# Fitting a nanobody to a SPOR domain, side chain by side chain

The site on this target, a SPOR domain-containing protein from Methyloceanibacter, posed a mixed chemical problem. Lysine-bearing helices lay beside a glycine-rich loop carrying an aspartate, while neighboring strands presented both polar and hydrophobic groups. A binder covering such a surface has to bury its greasy parts while compensating polar atoms for the water they lose.

Target sequence: MMAQPNMMPVPSIQQPGAAPQQMAAATPAAAPPAAASSYVVQLGSTKSQTDALANFADAQQKYPSLLGSYQPLVRKTDLGPKGTWYRLQVGPLADKDAAYRLCGQLKAKGHGDCLVMAQ

Starting nanobody: QVQLVETGGGLVQAGGSLRLSCVASGGTFSIYNMGWFRQAPGKERDFVAGIYWSDGSIYYQDSVKGRFTISRDNAKNTVYLQMNSLKPEDTAVYYCKASRREGADGFLFETVWGRGTLVTVSS

Residues are numbered sequentially along each chain, not by an antibody scheme. All structures and outcomes here were computed from a structural model, so they are plausible predictions that no measurement has confirmed. Each mutant was built on, and compared with, the best design so far, called the template.

## Y52D + E102D

In the starting nanobody, Y52 of CDR2 rested against target K107 and G112, and E102 of CDR3 formed a salt bridge with target K82. With both changed to aspartate, the mutant ranked lower and was dropped.

D52 paired with target K107, but the shorter D102 hardly reached target K82, and framework E44 lost its salt bridge to target K62. One new ion pair probably did not repay these losses, although neither replacement was tested alone.

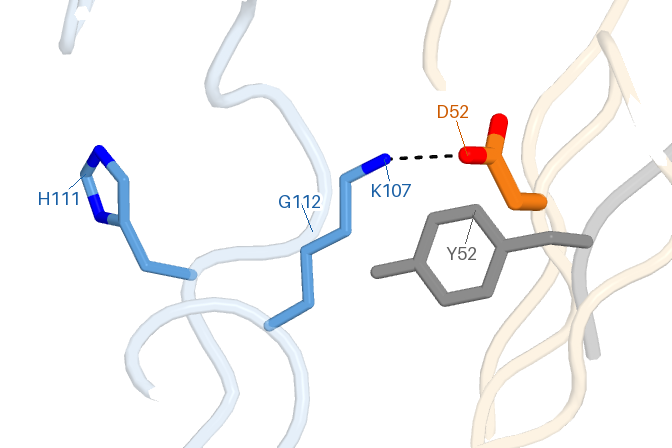
Y52D near target K107, H111 and G112, with the old side chain gray, the new one orange and target residues blue. Dashes in these pictures mark polar contacts in a single prediction; the description keeps to bonds found in a majority of the models.

## F109Y

F109 in CDR3 lay against target D113 and L115. Tyrosine in its place was computed to be strongly unfavorable, and the template stood.

No reliable bound arrangement emerged. Since tyrosine adds only a hydroxyl, there may have been no room or partner for that group at the ring's tip.

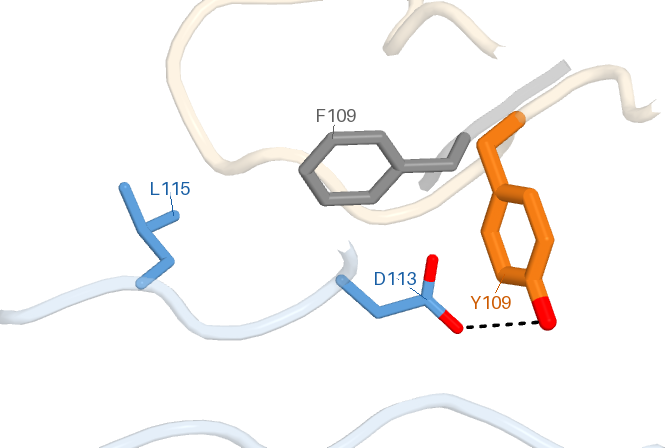
F109Y with target D113 and L115.

## L108Y

The neighboring L108, which touched target L79 and W85, was also exchanged for tyrosine. This mutant was predicted to bind worse and was not kept.

The nanobody shifted, leaving Y108 only grazing target S45 and K82. Hydrogen bonds appeared from the binder's R45 backbone to target K62 and from Y52 to the backbone of target K107, but apparently did not offset the lost hydrophobic packing.

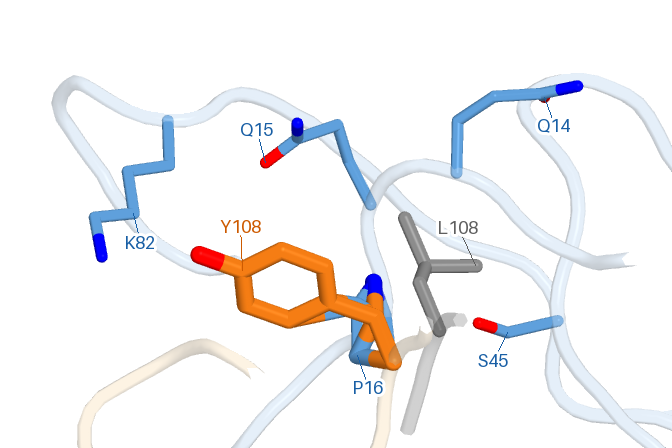
L108Y with target S45, K82 and Q14 to P16, the old binder laid onto the new pose.

## F109H + T111V

Histidine replaced F109, the ring against target D113 and L115, and valine replaced T111, a CDR3 residue that only brushed target D113. The modelled interaction got stronger, and this mutant became the template.

In a shifted pose, H109 sat against target G44, S45 and D113, hydrogen bonding to the S45 backbone and to D113. V111 made no lasting contact. Binder N33 gained hydrogen bonds to target G112 and D113, and E44 packed against target K62, while the F107 backbone lost its bond to target Q42. Histidine offers a flat ring with two nitrogens able to hydrogen bond, which plausibly suited this polar spot, though a contribution from valine could not be excluded.

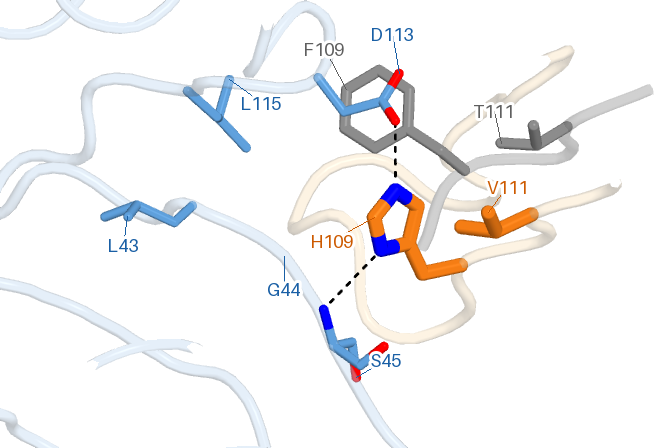
F109H + T111V with target L43, G44, S45, D113 and L115.

## Y52R + D55S

In CDR2, Y52 now hydrogen bonded to the backbone of target K107 while packing against K107 and G112; binder D55 had no steady partner. Changing them to arginine and serine gave a mutant far inferior by the score, so the template stayed.

The complex could not be placed with confidence. Putting a positive charge beside target K107 while removing the ring was a likely cause, but the pair left this unresolved.

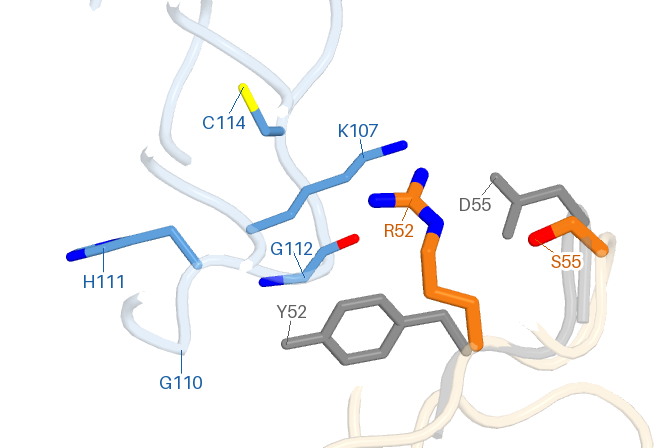
Y52R + D55S laid onto the earlier design's pose, with target K107, G110, H111, G112 and C114.

## Y59S + R101K

Y59 of CDR2 covered target K107 and A108. R101 of CDR3 lay along target D113 and L115 and hydrogen bonded to the backbone of target D113 and C114. With serine and lysine in their places, the design ranked far lower and was discarded.

Its pose was too uncertain to read. Serine lacks tyrosine's broad face, and lysine cannot reproduce arginine's planar array of hydrogen-bond donors, so either loss may have mattered.

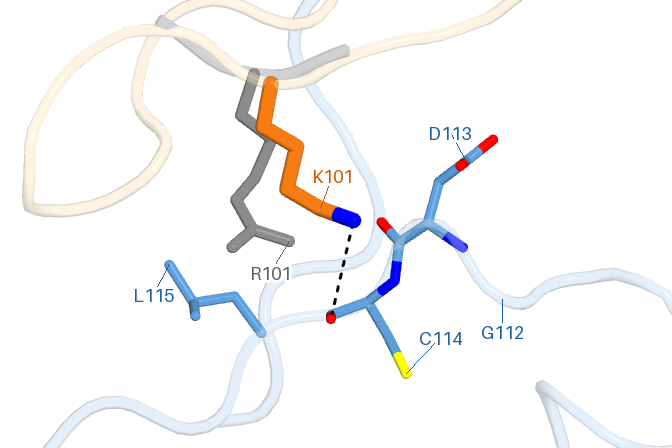
R101K with target G112, D113, C114 and L115.

## H109L

Leucine replaced H109, which bridged the target's S45 backbone and D113. Predicted binding was much worse, and histidine was retained.

No dependable pose was found. Leucine's side chain can make neither hydrogen bond, suggesting that hydrophobic bulk of this shape could not substitute for the small polar ring.

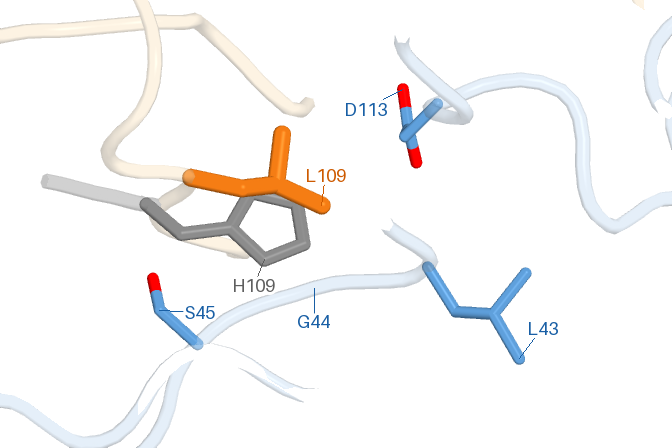
H109L with target L43, G44, S45 and D113.

## N33S

N33 in CDR1 hydrogen bonded to the target's G112 backbone and to D113. Shortening it to serine was computed to be highly unfavorable, leaving the template unchanged.

S33 scarcely reached target D113, and binder L108 lost contact with target L79. Serine was probably too short to maintain asparagine's bonds.

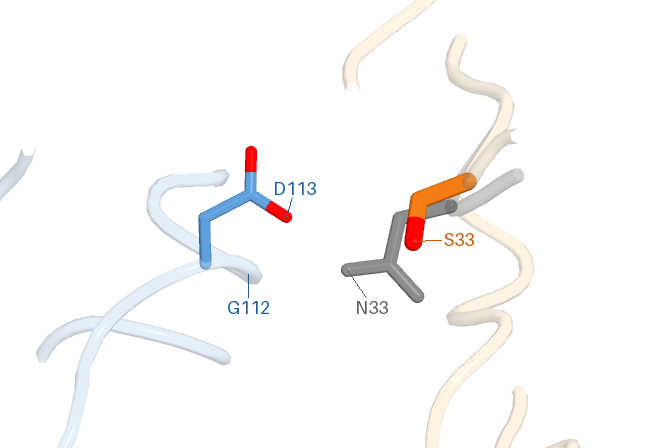
N33S with target G112 and D113.

## N33S + F107Q

The same replacement of N33, partner to target G112 and D113, was combined with glutamine at CDR3 position 107. There, F107 had leaned on target T77, L79 and R87, with its backbone bonded to target S45. The double mutant was superior by the score, and both replacements entered the template.

S33 still made only glancing contact with target D113. Q107 kept the backbone bond and the contact with target T77. Because N33S alone had fared badly on the same template, the improvement pointed to F107Q, at least alongside S33. A flexible polar side chain may have let the loop settle more comfortably, but the contacts themselves did not explain the gain.

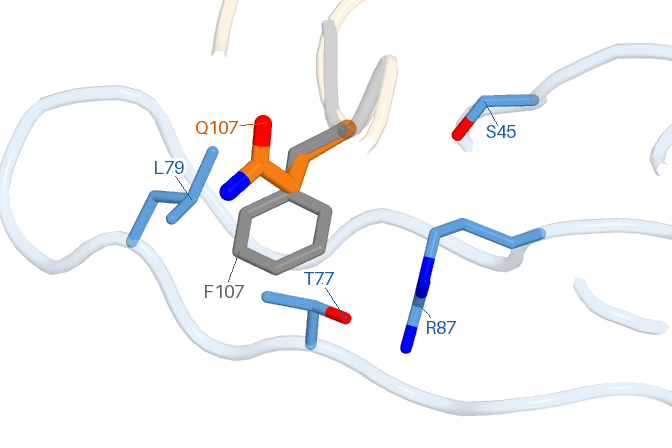
F107Q with target S45, T77, L79 and R87.

## Y59W + H109Q

Y59, over target K107 and A108, became tryptophan, and H109, bonded to target S45 and D113, became glutamine. The modelled interaction got much weaker, and neither replacement was kept.

The pose shifted, with W59 additionally reaching target G104 and binder D55 forming a salt bridge to target K107. Q109 held the target's S45 backbone but lost G44 and D113. Breaking the link to D113 may have outweighed the new contacts, although the larger W59 could also have displaced the binder.

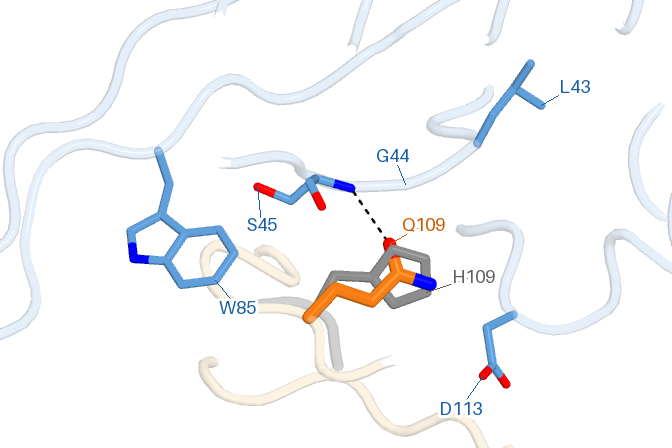
H109Q with target L43, G44, S45, W85 and D113.

## Q107M

Q107 touched target T77 and bonded through its backbone to target S45. The methionine mutant ranked far below the template and was set aside.

It yielded no trustworthy pose. Methionine resembles glutamine in length and flexibility but lacks the amide. Together with the phenylalanine comparison, this suggested a preference for polarity here when the binder carried S33.

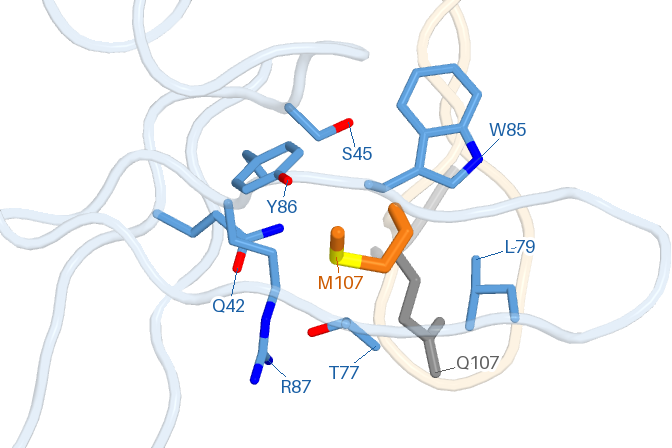
Q107M with target Q42, S45, T77, L79, W85 and R87.

## S99P

S99 in CDR3 made a hydrogen bond to target D113. With proline there, the nanobody was predicted to bind far worse, so serine stayed.

The binder adopted a different pose in which P99 had no stable target contact. Proline removes both the hydroxyl and the backbone NH and restricts the chain, so it may have reshaped the loop as well as breaking the bond.

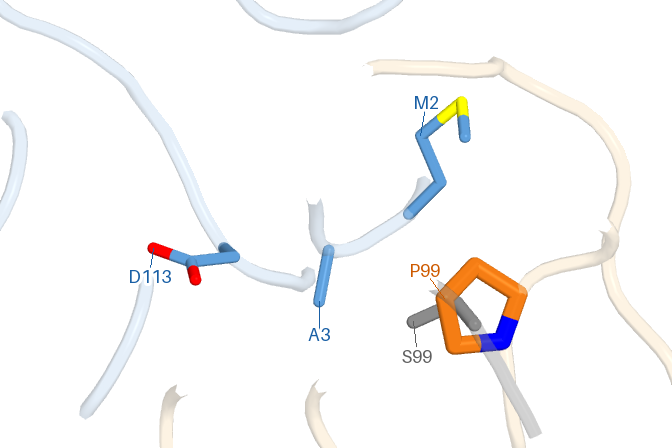
S99P with target M2, A3 and D113.

## K97G

K97, at the base of CDR3, merely skimmed target G110. Its replacement by glycine was markedly inferior by the score and was not carried forward.

The model gave no convincing complex. So faint a contact hardly explained this; the side chain may instead have supported the loop, which glycine would leave more mobile.

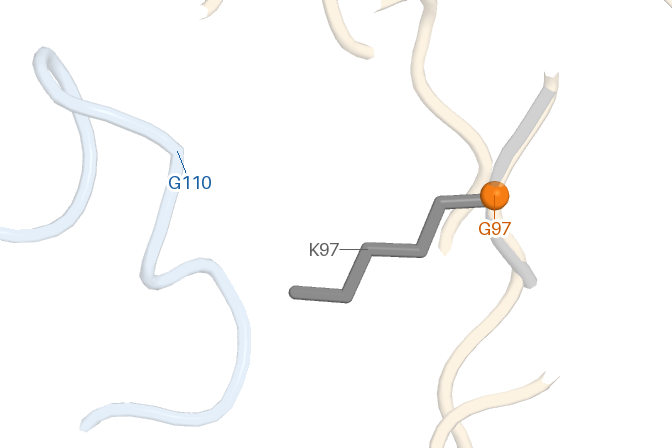
K97G laid onto the earlier design's pose, with target G110.

## S99T + D105N

Threonine replaced S99, the partner of target D113. Asparagine replaced D105 of CDR3, which touched target M117 and bonded through its backbone to target Q42. The pair was computed to be very unfavorable, and the template was retained.

Both new residues preserved those contacts in a shifted pose, and binder E44 even moved clear of the like-charged target D58. The contacts therefore did not account for the result. Threonine's extra methyl or the loss of aspartate's charge might have been responsible.

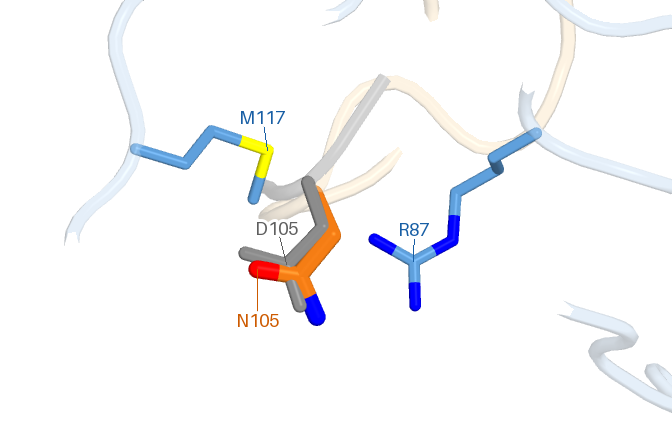
D105N with target R87 and M117.

## L108I

L108, nestled against target L79, K82 and W85, was changed to its isomer isoleucine. The mutant ranked higher and became the template.

I108 kept the same partners, and binder E102 regained its salt bridge with target K82. Moving the branch point closer to the backbone may have adjusted the loop enough to favor that pairing while preserving the hydrophobic fit.

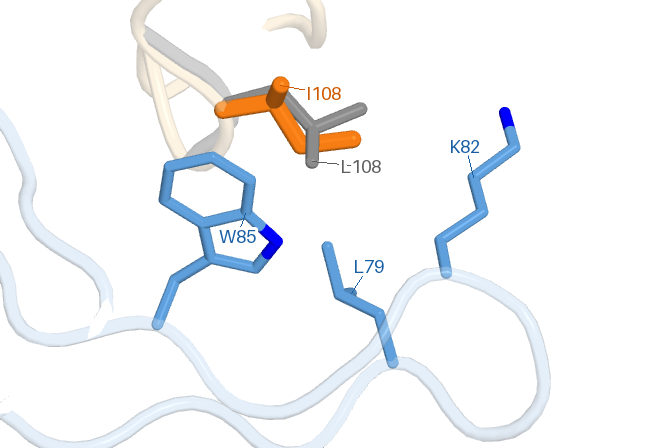
L108I with target L79, K82 and W85.

## What this target wants from a binder

The best design carried N33S + F107Q + L108I + F109H + T111V. It ranked far higher than the start, and its interface was predicted with confidence.

Final sequence: QVQLVETGGGLVQAGGSLRLSCVASGGTFSIYSMGWFRQAPGKERDFVAGIYWSDGSIYYQDSVKGRFTISRDNAKNTVYLQMNSLKPEDTAVYYCKASRREGADGQIHEVVWGRGTLVTVSS

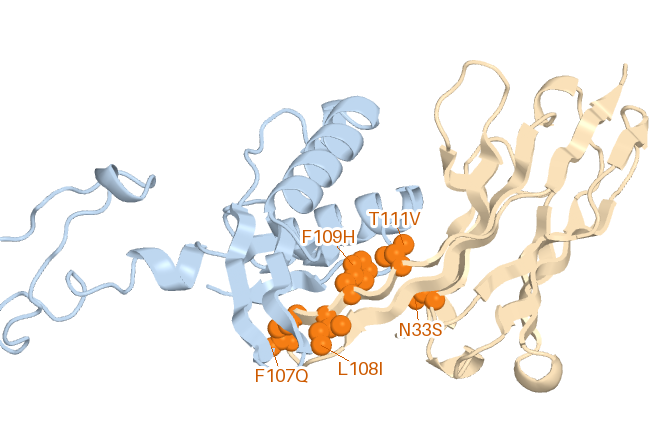
The whole final complex, with the target pale blue, the binder pale orange and side chains that differ from the start as orange spheres.

The predictions favored a CDR3 that surrounded target D113 with polar partners: a small hydroxyl at S99, a guanidinium at R101 and a compact polar ring at H109, which also reached the target's S45 backbone. The binder's backbone from 105 to 107 bonded to target Q42 and S45, with glutamine preferred at 107 in the presence of S33. Position 108 called for a branched aliphatic side chain, best isoleucine, against target L79, K82 and W85. Outside CDR3, the aromatic faces of F47, Y52 and Y59 covered the target from K107 to G112, while framework E44 and R45 met target Q61 and K62.

In the binder, the predictions argued against tyrosine at 108 or 109, leucine at 109, methionine at 107, proline at 99, glycine at 97, and N33S without F107Q. Paired replacements involving Y52, Y59 or R101 also ranked lower, even when they added a salt bridge. Overall, they favored keeping the aromatic cover and the loop's support while matching polar and hydrophobic patches with closely fitting side chains.